The target is a ParB/Spo0J HTH domain-containing protein from Klebsiella: MAKYMVSENEIRRPDTPLGRAKKMSDALDRGHDEDDLAVLFGCSVQTVRATLSLLDATLAVREAVESGTVTVTQARQLASLKPEEQREKVAEIEAATAGTTGHEKARRQRQVLGDKKPRIKTRKEITKALEAASGEYADALRWVLGEAV

The starting design is a minibinder of 82 residues: SEAALAELLPIKARLKRFIRAVRDIIAALVKLAKAAGGPLGAALLAEVYKFEDGHVSGSNKVENHLDNIEREIRREIRREQQ

In silico complex, binder last:
Amino acid sequence: MAKYMVSENEIRRPDTPLGRAKKMSDALDRGHDEDDLAVLFGCSVQTVRATLSLLDATLAVREAVESGTVTVTQARQLASLKPEEQREKVAEIEAATAGTTGHEKARRQRQVLGDKKPRIKTRKEITKALEAASGEYADALRWVLGEAV
Amino acid sequence: SEAALAELLPIKARLKRFIRAVRDIIAALVKLAKAAGGPLGAALLAEVYKFEDGHVSGSNKVENHLDNIEREIRREIRREQQ
């Protein structure tokens, strides 16, 4: 009975990912290691490491996670960018997702984060290029568009 | 060796705590700059972002180098056990 009541605060208040990361960091400061944290927080060591990595993100990304503007997975994507780019992308996501929830929010997040592969030309771009193309180049573009050659 | 690793690990832990403390100060300065507003707030904010860029980039590099050094020491320890 008493053992199940040790951490009322943790049971009653759901932590944000950054809030959880801060609690993990506090435990490290008290002398725990990552294996101890996995036990204390009921997760894998990999999850402990991923959660702690949020503390190494820029302020913009950390605030975005705290506010729910981005998920932990999206924060990891953003963390690979230069710090300036991280701030720009977070601001872009905030603007695009303002007043949205659920599926629409997720769709707009994906749009800003570039789920699409930008090096691949769009059908509109290919069609426009075809208008000015000739010879083998035009034949190749028609093939890409699925037209008979 | 084991002795080199025992010296390195506390240094890495202190550095990580310092790096995170600086990021918390950056957060406080951004909030202050935004609350102040106007040209002074904008100027402070610009300088704080420049500082963040350098701090993030520099701390990542130092930590990566320390991680590489730790990896080499651990490899040396394994060789000594053979």

The site is mostly helical. On the target, Leu55, Asp56, Thr58, Leu59 and Arg62 form a central stretch, with Asp26 and Asp29 in one neighbouring patch and Pro83, Glu84 and Arg87 in another. The binder's first helix runs from target Asp29 across the central stretch, and its second bridges that stretch and the Arg87 patch.

Every structure and ranking here is computed, and none comes from an experiment. Each mutant is made from and compared with the working design, the best so far, which at first is the starting sequence.

## S57E

Ser57, on the binder's second helix, only grazes target Pro83. Changing it to glutamate is predicted to be neutral. The new side chain brushes target Lys82 without forming a salt bridge, so the position seems too peripheral for the charge to matter.

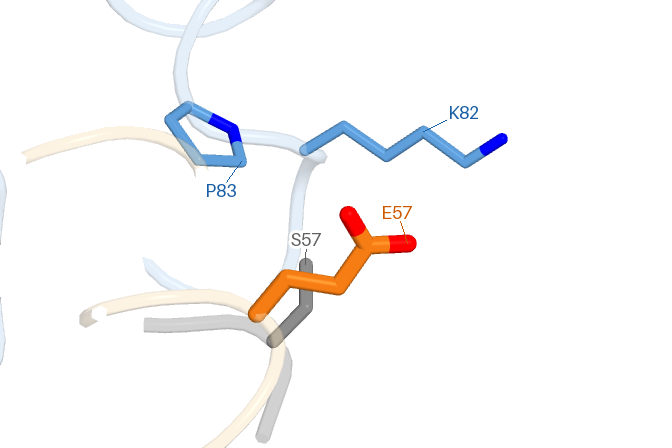
S57E near target Lys82 and Pro83, with the old side chain in gray, the new one in orange and target residues in blue. Each close-up shows one of several predicted models, with close polar atoms joined by dashes; a bond that most other predictions lack is treated as absent in the text.

## R17K

On the first helix, binder Arg17 rests against target Asp29. The lysine mutant ranks about level with the working design. Lys17 keeps the positive charge but has no lasting contact with the target, which suggests that the arginine's contact is worth little.

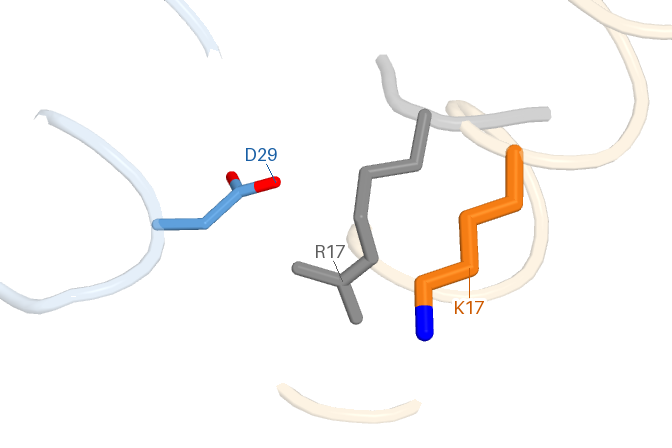
R17K beside target Asp29.

## R17P

Proline now replaces the same binder arginine next to target Asp29. The ranking is essentially unchanged. Pro17 also has no steady partner, further evidence that the contact is dispensable. Proline usually strains a helix, and the contacts do not explain why it carries no evident cost here.

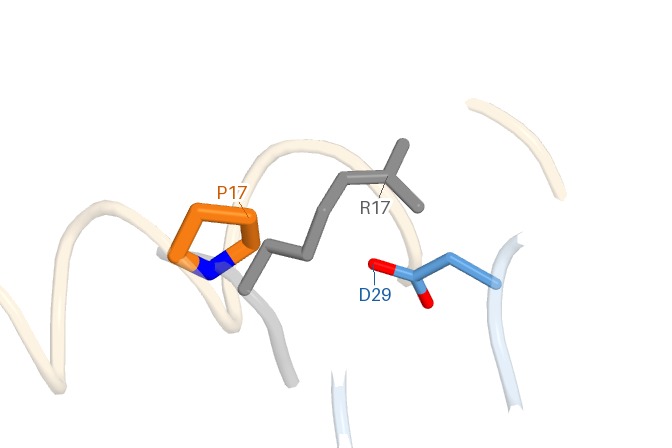
R17P beside target Asp29.

## E52A

Binder Glu52, on the second helix, lies against target Thr58, hydrogen-bonds to the backbone of target Leu59 and forms a salt bridge with target Arg87. With alanine there, the design is expected to be a weaker binder. The mutant cannot be placed reliably on the target, plausibly because a methyl group supplies neither polar interaction.

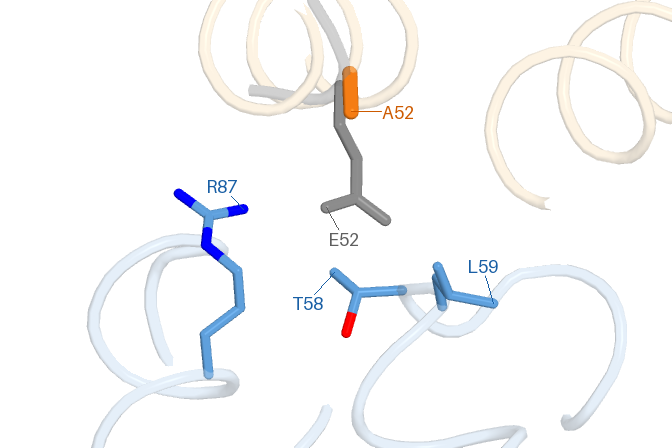
E52A laid onto the working design's pose, with target Thr58, Leu59 and Arg87.

## E52Y

This edit puts tyrosine in place of the glutamate that links target Thr58, Leu59 and Arg87. It scores below the working design. The modelled pose is too uncertain to give contacts. Tyrosine can hydrogen-bond, but its bulky, uncharged ring is probably a poor substitute for a carboxylate.

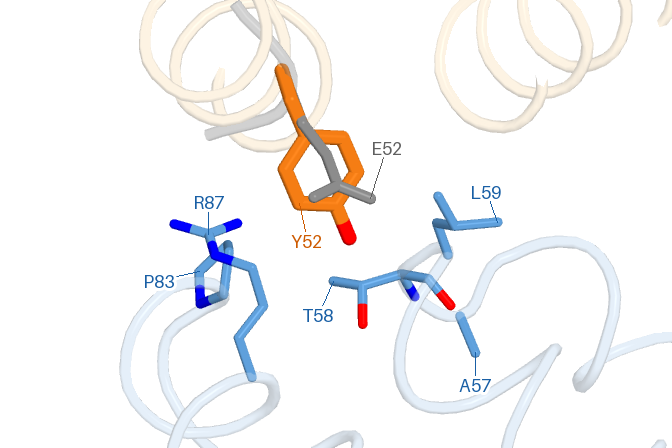
E52Y overlaid on the working design's pose, among target Ala57, Thr58, Leu59, Pro83 and Arg87.

## E52K

Lysine reverses the charge of binder Glu52, the partner of target Arg87 and the Leu59 backbone. The edit is predicted to be deleterious. Again no dependable pose emerges, though in the old arrangement lysine would face a positive arginine. All three replacements lose the carboxylate, the simplest explanation for their shared result.

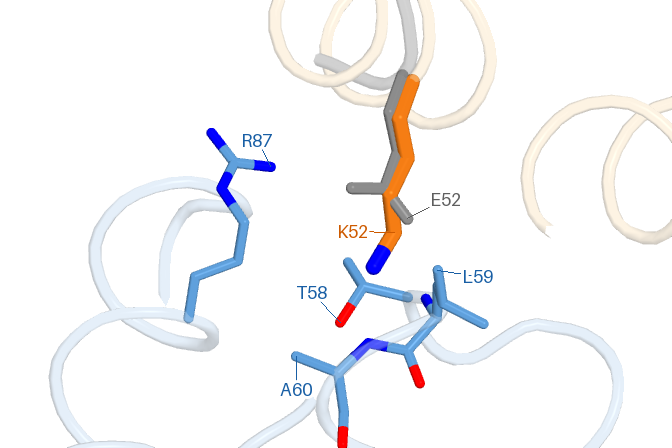
E52K placed on the working design's pose, with target Thr58, Leu59, Ala60 and Arg87.

## D53L

Binder Asp53 forms a salt bridge with target Arg87 while sitting near the like charge of target Glu84. The leucine mutant ranks lower. Its placement is uncertain, but losing the attraction to Arg87 seems to outweigh any relief from repulsion.

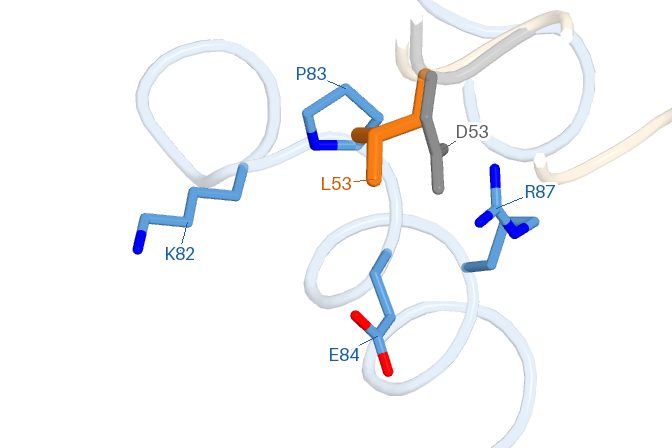
D53L laid onto the working design's pose, near target Lys82, Pro83, Glu84 and Arg87.

## V30K

Val30, on the binder's first helix, makes a hydrophobic contact with target Leu59. Lysine here is expected to weaken binding. No trustworthy pose results, perhaps because a charged group is costly to hold against a leucine. The starting sequence remains the working design.

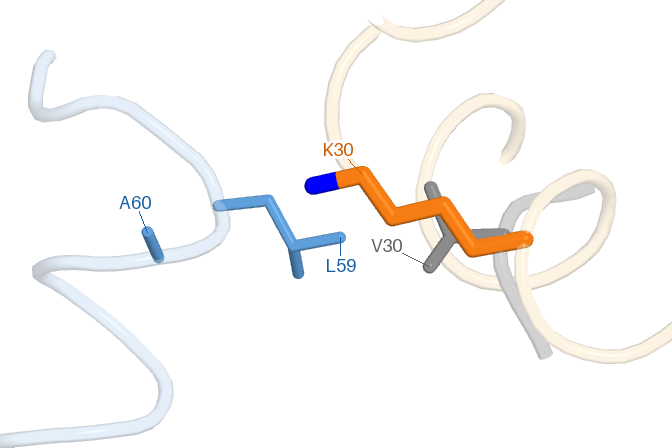
V30K overlaid on the working design's pose, beside target Leu59 and Ala60.

## E63K

Binder Glu63, on the second helix, sits close to another acid, target Asp56. With lysine in its place, the mutant ranks far higher and becomes the working design. Lys63 forms a salt bridge with Asp56, and turning repulsion into attraction is the likely source of the gain.

The first helix's contacts also shift. Binder Lys16 moves its salt bridge from target Asp56 to Asp29, and binder Arg20 leaves target Leu55 and pairs with target Asp26. Binder Arg23 loses its hydrogen bond to the Asp56 backbone and now has the positive charge of target Arg62 close by.

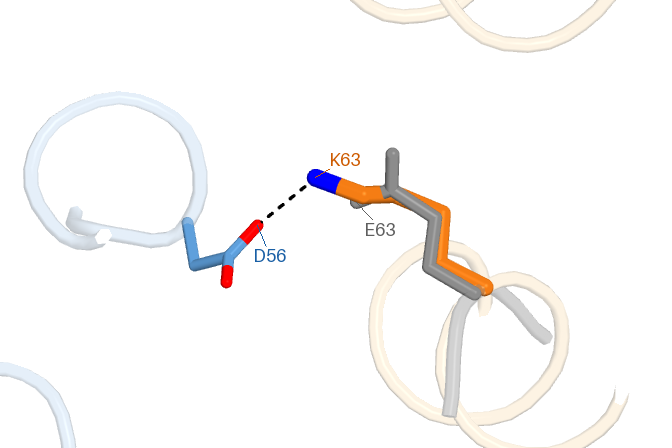
E63K at target Asp56, with the old binder laid onto the new pose.

## R20V

In the new working design, binder Arg20 hydrogen-bonds to target Ser25 and pairs with target Asp26. Swapping it for valine makes no appreciable difference to the ranking, and the edit is not kept. Val20 just reaches target Lys22, while binder Lys16 picks up a hydrogen bond to Ser25, which may offset part of the loss.

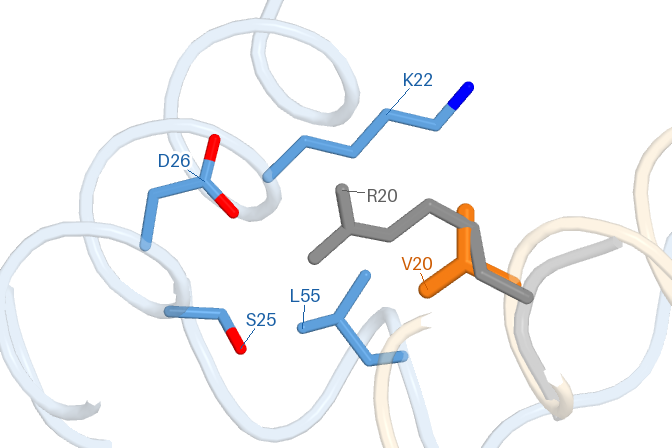
R20V among target Lys22, Ser25, Asp26 and Leu55.

## A27L

Binder Ala27, on the first helix, sets its methyl group against target Leu59. The leucine mutant scores far below the working design. Leu27 touches the same residue and gains no other partner. Crowding is a plausible cause, although the contacts do not account for the size of the drop.

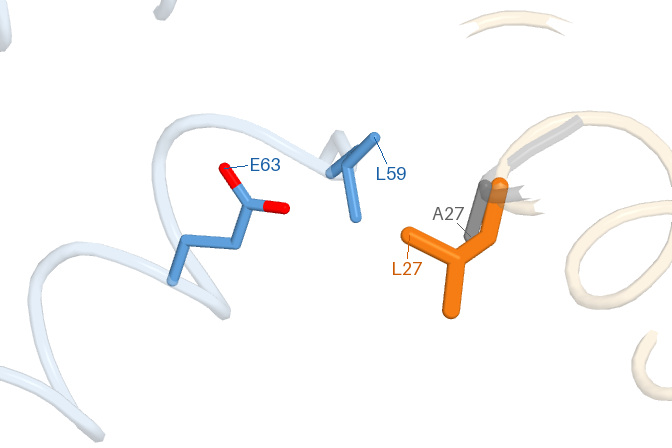
A27L with target Leu59 and Glu63.

## A27I

Isoleucine takes the place of the same alanine against target Leu59. This mutant is expected to be a weaker binder. Ile27 reaches target Thr58 as well, and binder Arg23 regains its hydrogen bond to the target Asp56 backbone. However, binder Lys16 loses its salt bridge to target Asp29, and binder Arg23 and Asn60 no longer pack against target Arg62 and Asp56, respectively. The branched side chain appears to nudge the binder out of position.

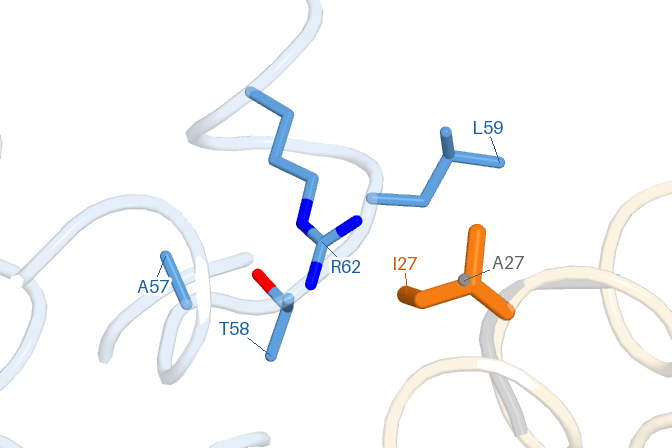
A27I near target Ala57, Thr58, Leu59 and Arg62, with the old binder laid onto the new pose.

## K16R

Binder Lys16 holds a salt bridge to target Asp29. Arginine here is predicted to be beneficial, and the working design becomes K16R+E63K. Arg16 keeps the bridge and also lies against target Leu28. Its longer reach and flat guanidinium group probably let it add packing while still pairing with the acid.

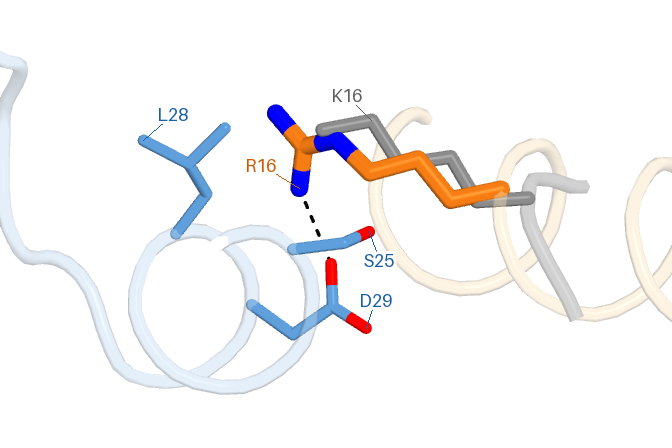
K16R with target Ser25, Leu28 and Asp29.

## R23K

Binder Arg23, on the first helix, leans on target Arg62 despite their shared charge. The lysine mutant scores on a par with the working design and is not carried forward. Lys23 hydrogen-bonds to the target backbone at Leu55, Asp56 and Ala57, and binder Arg17 gains a salt bridge to target Asp29. The lysine still holds a positive charge against Arg62, which may limit the value of those additions.

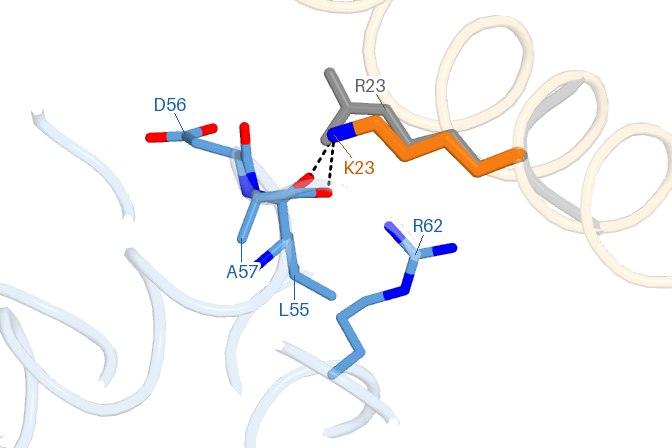
R23K among target Leu55, Asp56, Ala57 and Arg62.

## A27F

This edit puts an aromatic ring where binder Ala27 meets target Leu59. The mutant ranks lower. Phe27 spreads over target Thr58, Leu59 and Arg62, so wider contact does not by itself help. As with leucine and isoleucine, a tight space is the likely problem, though the penalty does not simply follow size.

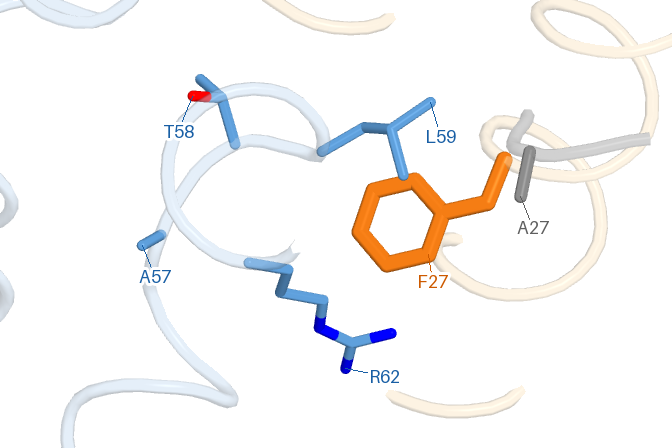
A27F with target Ala57, Thr58, Leu59 and Arg62.

## R23N

Asparagine replaces binder Arg23, which lies against the like-charged target Arg62. The mutant scores above the working design, and the edit is kept. Asn23 still touches Arg62 and hydrogen-bonds to the backbone of target Leu55. Binder Arg20 settles back against Leu55, while binder Asn60 loses its packing against target Asp56. Since lysine also reaches the backbone without improving the ranking, the benefit probably comes from removing the charge, shortening the side chain, or both.

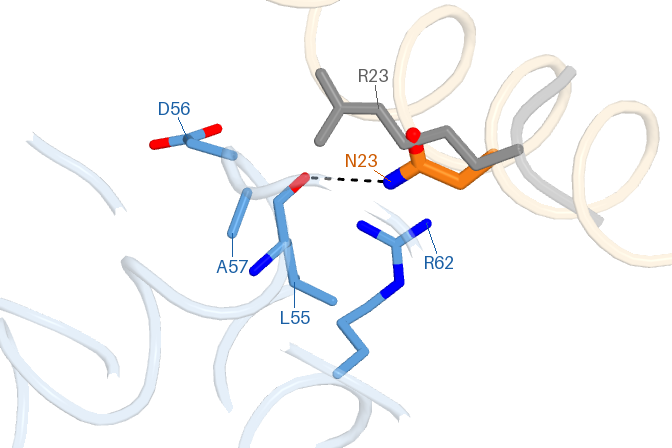
R23N among target Leu55, Asp56, Ala57 and Arg62.

## The final design and what the target wants

The best design overall is K16R+R23N+E63K, which ranks far above the start and has a confidently predicted interface: SEAALAELLPIKARLRRFIRAVNDIIAALVKLAKAAGGPLGAALLAEVYKFEDGHVSGSNKVKNHLDNIEREIRREIRREQQ

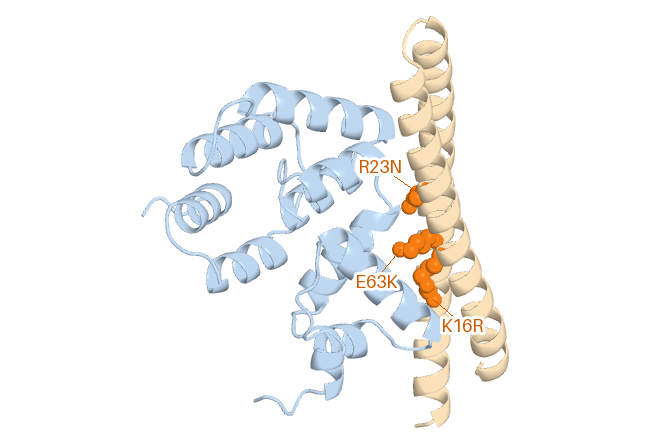
The whole final complex, with the target in pale blue, the binder in pale orange and the side chains that differ from the start as orange spheres.

On the binder's second helix, the predictions favor charges that complement the target's. Lys63 opposite target Asp56 gives the largest gain. Binder Glu52 and Asp53 both pair with target Arg87, and Glu52 also holds the target Leu59 backbone. Every tested replacement of these acids ranks lower.

On the first helix, they favor arginine at 16 to span target Leu28 and Asp29, and a short, neutral, polar residue at 23 between target Arg62 and the Leu55 backbone. Target Leu59 is best met by compact nonpolar side chains, here binder Ala27 and Val30. Binder positions 17, 20 and 57 tolerate the edits tried and look like the freest to vary, although Arg20 has not been retested in the final design, where it packs more widely.

The predictions argue against bulk at binder position 27, lysine at 30, the loss of either acid facing target Arg87, and like charges at 63 and 23 beside target Asp56 and Arg62.